The target was a DUF3303 domain-containing protein from Actinomycetota, or possibly one domain of it.

Target sequence: MSTSFVHHCPWTARGAGIRLPKVLMPLFVAQHRHPPESCSAFLSESELLSRVSATAAARHGIGIEAEALIEVEHRLLLVVEAAEQETVEGFLGFLRQSGELEVLPASTVEEAVERLHVLDESKERGDE

Starting minibinder sequence: STYFEEMPREEGFRAYRALRARYGRRVEGLRLYLAGDKALLAADEEAARLVAEFFEEERRRRRQ

Predicted structure:
């Protein structure tokens, strides 16, 4: 009994529509920490998770790649894709009411390795 | 979404490579994200168990 809906393809309703190029959006890592004294004081865990849900993020143009609530460290961690950092800051800014929020540009290791691999291939070809 | 660990970039790269080499496809749900001077090692449920086993073994080895 495992029924899950995959919400990763929002444009399949009428056969993808127009042939738009798929543009990879930048990644960001967002971390929120609150003091132990403020634990759960702002929002319940369920309200917090609802506000940072995939559905809520999608309404702001944000894709959630990974999410973790680390209760013992009073920390919320998100890896998201968005057009720009300001989009992420706007979506998560409410978290500053109860703690700190840090948003940093990020990349996957696959992107970093692929960039190096392309450079290595260009270097090999350039040794002609 | 069941495992997240923040560490220095170099440590993250070493762990990521070691886990991939040791477990292969069994850690296909393992991801490494680079942000600033840090790395974030993330894993799905299956990979997370292997990641935990890996780091437990590392701790035991260091006690010798």
């Amino acid at each position: 009994m495992s029924t899950s809906f995959v919400h990763h393809c929002p444009w399949t309703a009428r056969g993808a529509g127009i042939r738009l190029p798929k543009v990879l959006m930048p990644l960001f890592v967002a971390q929120h920490r609150h003091p132990p004294e403020s634990c759960s004081a702002f929002l319940s865990e369920s309200e917090l998770l609802s506000r940072v849900s995939a559905t809520a993020a999608a309404r702001h143009g944000i894709g959630i790649e990974a999410e973790a609530l680390i209760e013992v460290e009073h920390r919320l961690l998100l890896v998201v894709e968005a057009a720009e950092q300001e989009t992420v800051e706007g979506f998560l800014g409410f978290l500053r009411q109860s703690g700190e929020l840090e948003v940093l540009p990020a990349s996957t290791v696959e992107e970093a390795v692929e960039r190096l691999h392309v450079l290595d291939e260009s270097k090999e070809r350039g040794d002609e | 979404s069941t495992y997240f660990e923040e560490m220095p970039r170099e440590e993250g790269f070493r762990a990521y490579r070691a886990l991939r080499a040791r477990y292969g496809r069994r850690v296909e749900g393992l991801r490494l994200y680079l942000a600033g001077d840090k790395a974030l090692l993330a894993a799905d449920e299956e990979a997370a168990r292997l990641v935990a086993e890996f780091f437990e073994e590392e701790r035991r080895r260091r006690r010798q």

Nothing was measured in the laboratory: every structure and outcome below is a computational prediction.

## Design 1: Leu40→Lys

The edit Leu40→Lys replaced a leucine in the binder's third strand that lay against target Val29 and Leu77. The design ranked lower than the starting sequence, which remained the template, the best design so far. No reliable bound arrangement emerged, probably because a charged amine is costly to bury against two aliphatic side chains.

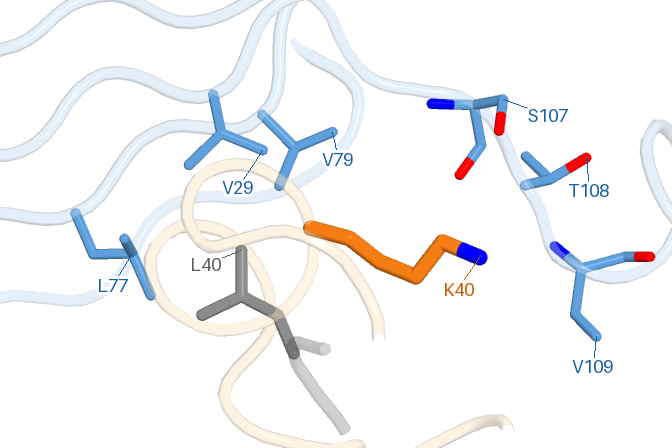
Leu40→Lys overlaid on the template's pose near target Val29 and Leu77, with the old side chain in gray, the new in orange and target residues in blue. Each close-up shows one of several predicted models, with close polar atoms joined by dashes; a bond that most other predictions lack is treated as absent in the text.

## Design 2: Tyr16→Lys

Tyr16, in the binder's first helix, covered target Val109 and formed a hydrogen bond with target Glu110. With Tyr16→Lys, the modelled interface deteriorated, and the binder could not be placed with confidence. Although lysine might in principle pair with the glutamate, its flexible chain was presumably a poor substitute for a ring resting on the valine.

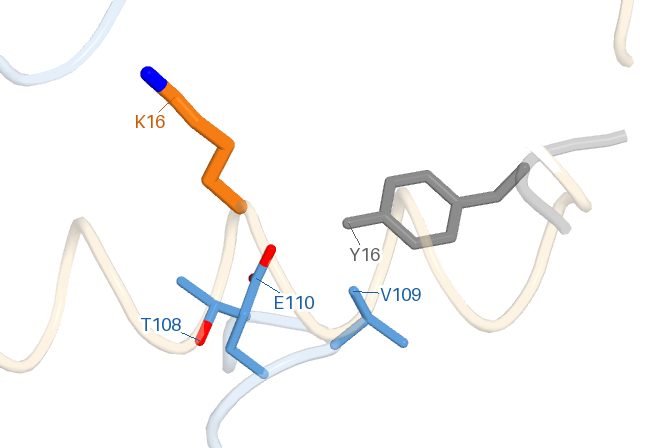
Tyr16→Lys overlaid on the template's pose beside target Val109 and Glu110.

## Design 3: Tyr33→His

Tyr33→His altered the binder's second strand, where the tyrosine contacted target Leu27, Val79 and Thr108 and hydrogen-bonded to target Glu65. The result was a poorer predicted binder, with an uncertain position on the target. The smaller, more polar imidazole may have left this largely hydrophobic patch inadequately covered.

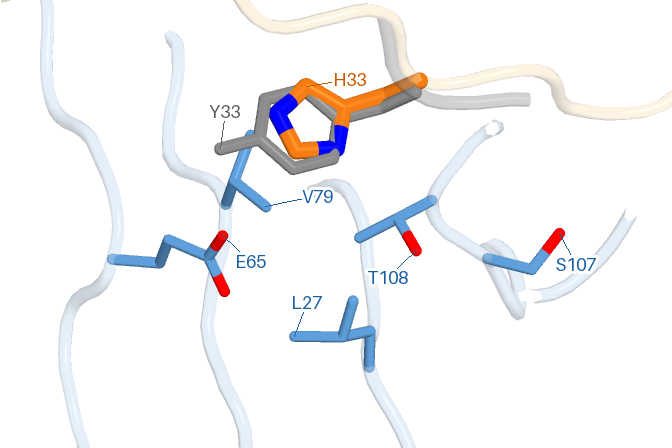
Tyr33→His overlaid on the template's pose among target Leu27, Glu65, Val79 and Thr108.

## Design 4: Ser1→Gln and Tyr33→His

The same Tyr33→His edit was combined with Ser1→Gln at the binder's N-terminus, where serine only grazed target Glu67. This design also ranked lower and lacked a dependable pose. Histidine alone had been enough to do this, so the glutamine evidently offered no rescue, and its own effect remained unknown.

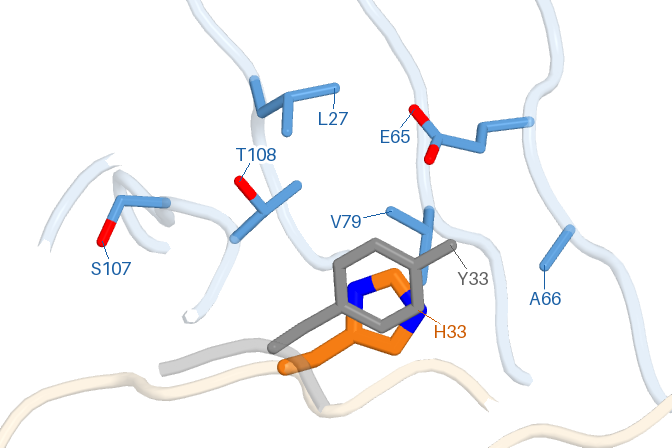
Tyr33→His from the paired edit, overlaid on the template's pose near target Leu27, Glu65 and Val79.

## Design 5: Phe13→Gln and Leu40→Val

Phe13→Gln removed a ring in the binder's first helix that touched target Val109, while Leu40→Val shortened the side chain facing target Val29 and Leu77. The ranking was essentially unchanged, and the template was retained.

The binder shifted, however. Gln13 only brushed target Leu116, Val40 kept Val29 but lost Leu77, and binder Ala35 gained target Leu104. The salt bridge from binder Glu6 to target Arg75 disappeared, as did the hydrogen bond from binder Tyr33 to target Glu65. Valine may have been tolerated where lysine was not because it kept position 40 hydrophobic.

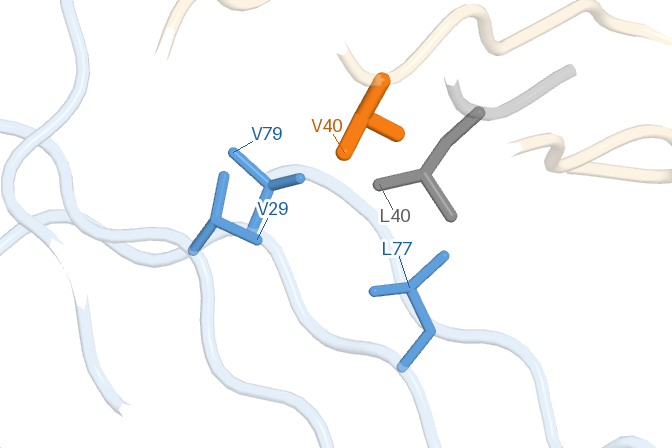
Leu40→Val with target Val29, Leu77 and Val79.

## Design 6: Leu40→Tyr

Leu40→Tyr put an aromatic residue in place of the leucine lying on target Val29 and Leu77. The modelled interaction got stronger, and this design became the template. Tyrosine touched the same residues, so the gain came with no new partner at this position. Its broad ring may simply have covered the hydrophobic surface more completely.

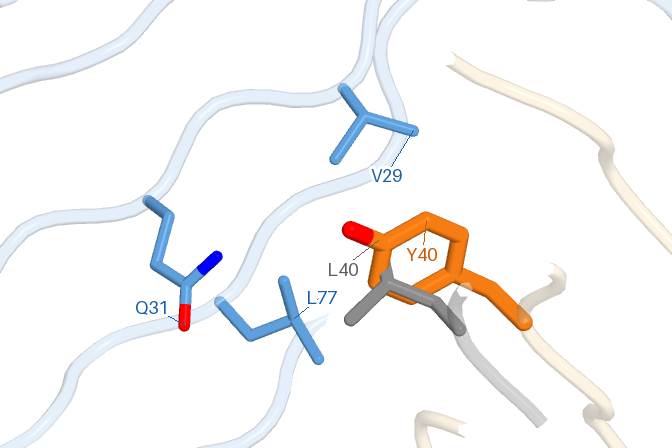
Leu40→Tyr with target Val29, Gln31 and Leu77.

## Design 7: Phe4→Leu and Glu6→Asp

Phe4→Leu and Glu6→Asp both lay in the binder's first strand. In the new template, Phe4 sat against target Ala66, Glu67, Ala68, Leu77 and Val79, whereas Glu6 made only glancing contact with target Gln31 and Arg75. The modelled interface improved, and both edits were carried forward.

Leu4 kept the ring's partners and added target Leu78, and Asp6 formed a salt bridge with Arg75, although binder Tyr40 lost Leu77. A closer fit of the leucine or a better placed carboxylate could account for the gain, but this design did not separate them.

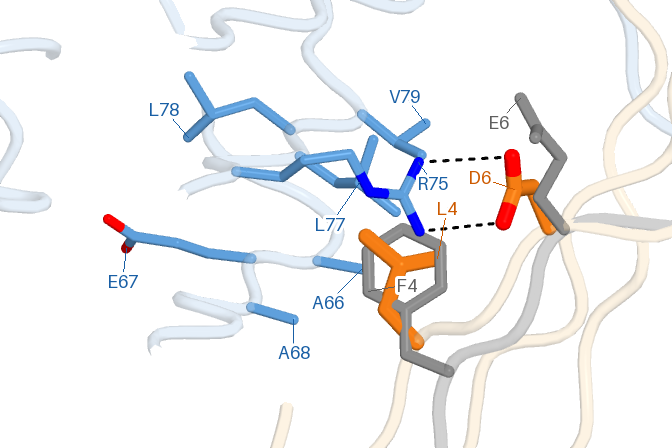
Phe4→Leu and Glu6→Asp with target Ala66, Ala68, Arg75, Leu77, Leu78 and Val79.

## Design 8: Phe13→Tyr and Leu34→Ile

Phe13→Tyr added a hydroxyl to the ring on target Val109. It was paired with Leu34→Ile in the binder's second strand, at a residue whose backbone hydrogen-bonded to that of target Ser107. The design ranked about level with the template and was not adopted. Both contacts persisted, as might be expected when one edit preserves the ring and the other leaves the bonding main-chain atoms in place.

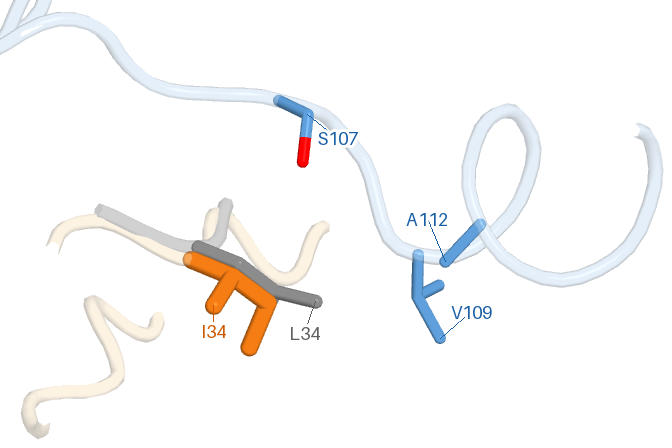
Leu34→Ile with target Ser107, Val109 and Ala112.

## Design 9: Leu4→Ile and Leu34→Glu

Leu4→Ile moved the branch point of the side chain nestled against target residues 66–68 and 77–79, and Leu34→Glu introduced a charge at the residue paired with target Ser107. Together they weakened the modelled interaction.

Ile4 no longer reached target Leu78 or Val79. Glu34 kept the backbone bond and formed a salt bridge with target Arg115, while binder Tyr33 and Tyr40 recovered target Glu65 and Leu77, respectively. Poorer packing at position 4 may have outweighed these additions, although the glutamate could have carried a cost of its own.

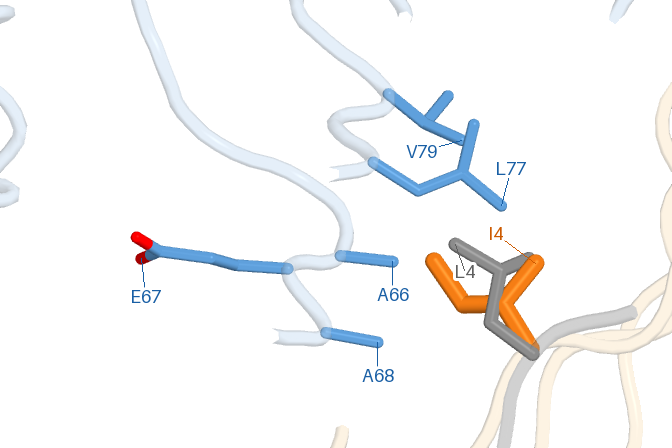
Leu4→Ile with target Ala66, Ala68, Leu77 and Val79, the old binder overlaid on the new pose.

## Design 10: Leu4→Phe and Phe13→Val

Leu4→Phe restored the original ring at the site around target Ala66 and Leu77, while Phe13→Val shrank the residue touching target Val109. This was a much poorer predicted binder. Phe4 lacked leucine's contacts with target Glu67 and Leu78, and Val13 made no consistent contact with the target. Packing thus thinned at separate sites, which may together explain the size of the drop.

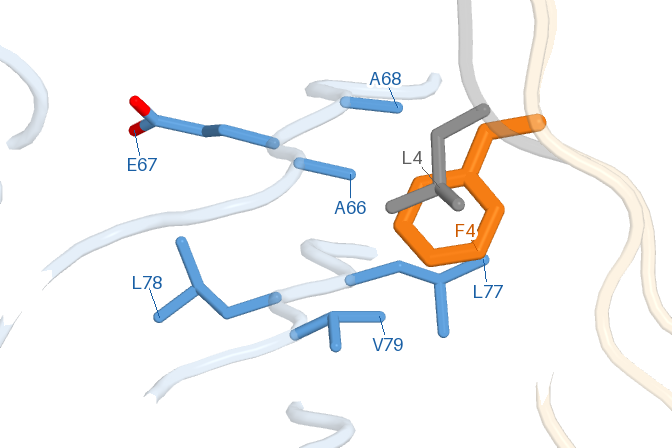
Leu4→Phe with target Ala66, Glu67, Ala68, Leu77, Leu78 and Val79.

## Design 11: Asp6→Glu and Phe13→Leu

Asp6→Glu lengthened the acid paired with target Arg75, and Phe13→Leu replaced the ring on target Val109. The modelled interface was neither clearly better nor worse, so the template stood.

Glu6 kept the salt bridge and added a hydrogen bond to target Gln31, while Leu13 scarcely reached Val109. Binder Tyr40 regained target Leu77, and binder Leu4 lost target Leu78. Unless the edits offset each other, either acid served at position 6, which hinted that Leu4 had mattered more than Asp6 in design 7.

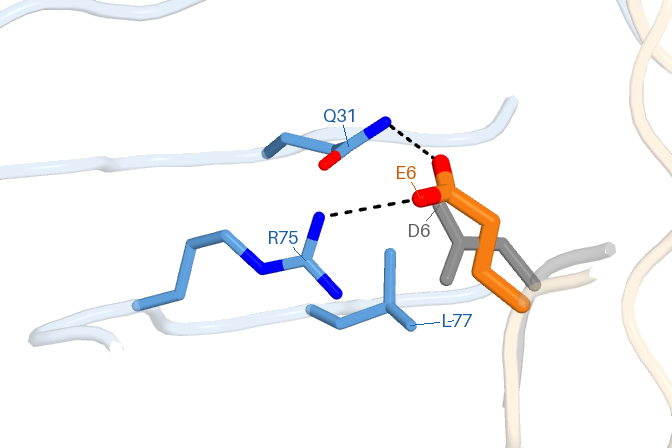
Asp6→Glu with target Gln31, Arg75 and Leu77.

## Design 12: Tyr33→Glu

Tyr33→Glu exchanged the ring lying on target Leu27, Val79 and Thr108 for a carboxylate. The design ranked far lower, and no trustworthy pose was obtained. The edit probably both removed hydrophobic packing and brought a negative charge close to target Glu65. As with histidine, a smaller and more polar residue appeared ill suited to this site.

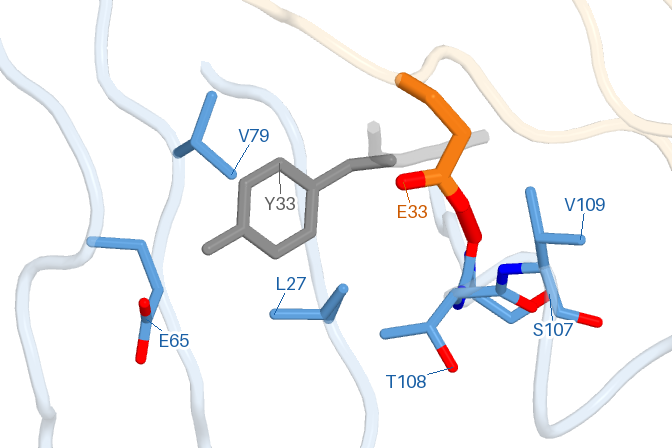
Tyr33→Glu with target Leu27, Glu65, Val79 and Thr108.

## Design 13: Asp6→Leu and Gly36→Tyr

Asp6→Leu removed the binder's charged partner for target Arg75, and Gly36→Tyr enlarged a loop residue that lightly touched target Leu104 and Pro105. The modelled interface deteriorated sharply, leaving the binder's placement unresolved. Loss of the salt bridge may have contributed, but design 5 had lost it without falling in rank. Tyrosine could also have crowded the target or strained a loop that depended on glycine's flexibility.

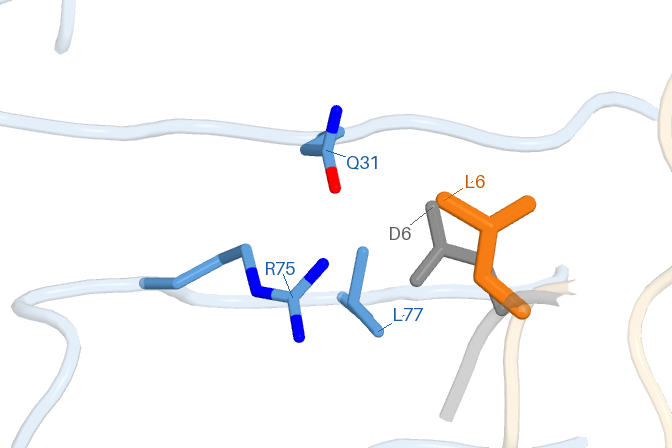
Asp6→Leu with target Gln31, Arg75 and Leu77.

## Design 14: Leu32→His and Tyr40→Leu

Leu32, in the binder's second strand, both lay against target Val109 and hydrogen-bonded to it through the backbone. Leu32→His was combined with Tyr40→Leu, which reverted the residue on target Val29. The modelled interaction became much weaker, with no well-defined complex.

Reversion probably surrendered the earlier gain from tyrosine, but Leu40 had supported a bound pose in the starting design. Suspicion therefore also fell on the polar His32, which may have disturbed the packing around the backbone bond.

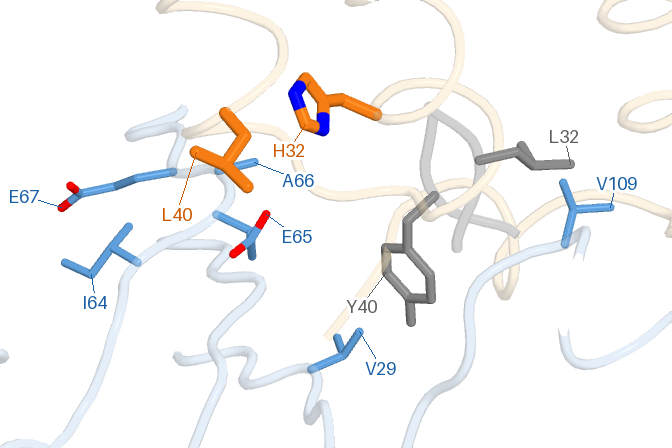
Leu32→His and Tyr40→Leu overlaid on the template's pose, with target Val29, Glu65 and Val109.

## Design 15: Leu32→Asn and Tyr33→Trp

Leu32→Asn and Tyr33→Trp changed adjacent binder residues, the first touching target Val109 and the second target Leu27, Val79 and Thr108. The design fell far below the template and could not be positioned reliably. Asparagine offers little hydrophobic surface and is often unfavorable in strands, while tryptophan may have been too large for the tyrosine's site. Either edit, or both, could have been responsible.

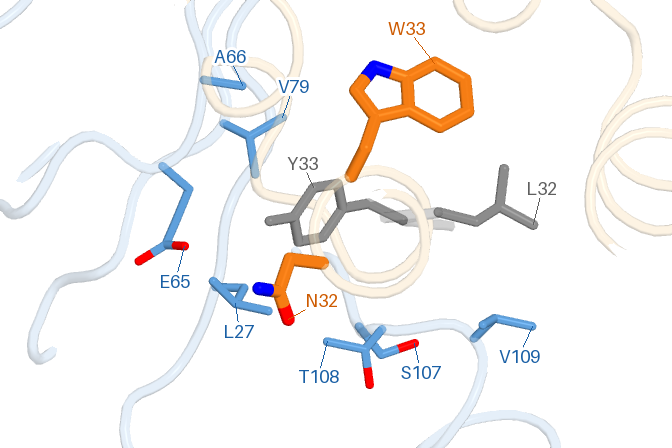
Leu32→Asn and Tyr33→Trp overlaid on the template's pose, with target Leu27, Val79, Thr108 and Val109.

## Design 16: Leu30→Val and Phe55→Val

Leu30→Val lay in a binder loop and Phe55→Val in the binder's second helix, and neither original residue consistently touched the target. The design was a better predicted binder and became the template. Neither valine made lasting contact with the target, although binder Tyr40 regained target Leu77. The contacts do not readily explain the gain, which may reflect a small adjustment within the binder's own fold.

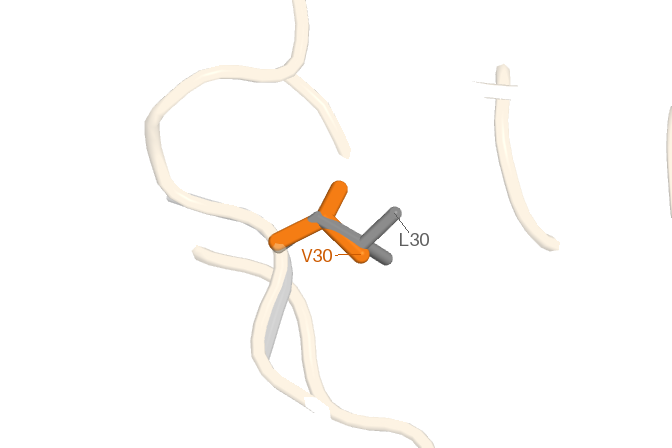
Leu30→Val, with no target residue close enough to be drawn.

## The resulting binder

Design 16 was the best overall, carrying Phe4→Leu, Glu6→Asp, Leu30→Val, Leu40→Tyr and Phe55→Val. It ranked far higher than the starting design, and its interface was predicted with confidence.

Final sequence: STYLEDMPREEGFRAYRALRARYGRRVEGVRLYLAGDKAYLAADEEAARLVAEFVEEERRRRRQ

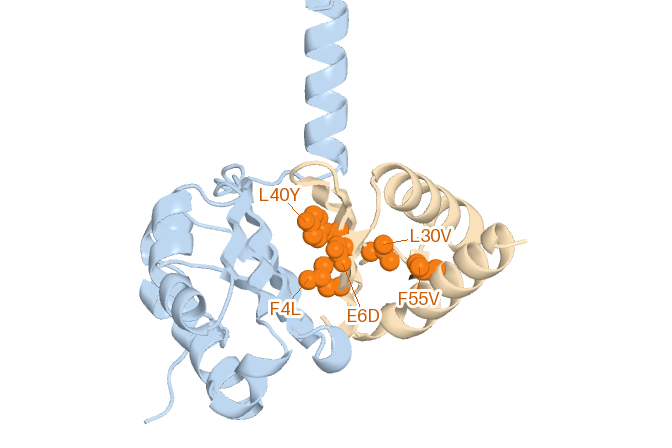
The final complex, with the target in pale blue, the binder in pale orange and side chains that differ from the start as orange spheres.

The predictions favored a binder whose second strand paired, through the backbone of Leu32 and Leu34, with target Val109 and Ser107, and whose hydrophobic side chains covered the neighboring target strands. Tyrosine was preferred at binder position 33, over target Leu27, Val79 and Thr108, and at position 40, over target Val29 and Leu77, with Ala35 also touching Val29. Leu32 and Tyr16 covered target Val109, and Tyr16 also hydrogen-bonded to target Glu110. On the less direct evidence of paired edits, leucine suited position 4, against target Ala66 and residues 77–79, and either acid suited position 6, opposite target Arg75. Position 13 appeared more permissive, although the design with valine there fared poorly.

The predictions argued most clearly against lysine at binder positions 16 and 40 and against histidine or glutamate at 33. Polar residues at 32, tryptophan at 33, and Leu6 together with Tyr36 were also suspect, but were tested only in combination. Overall, the modelled interface favored well-fitted hydrophobic packing, and an additional salt bridge did not guarantee a higher rank.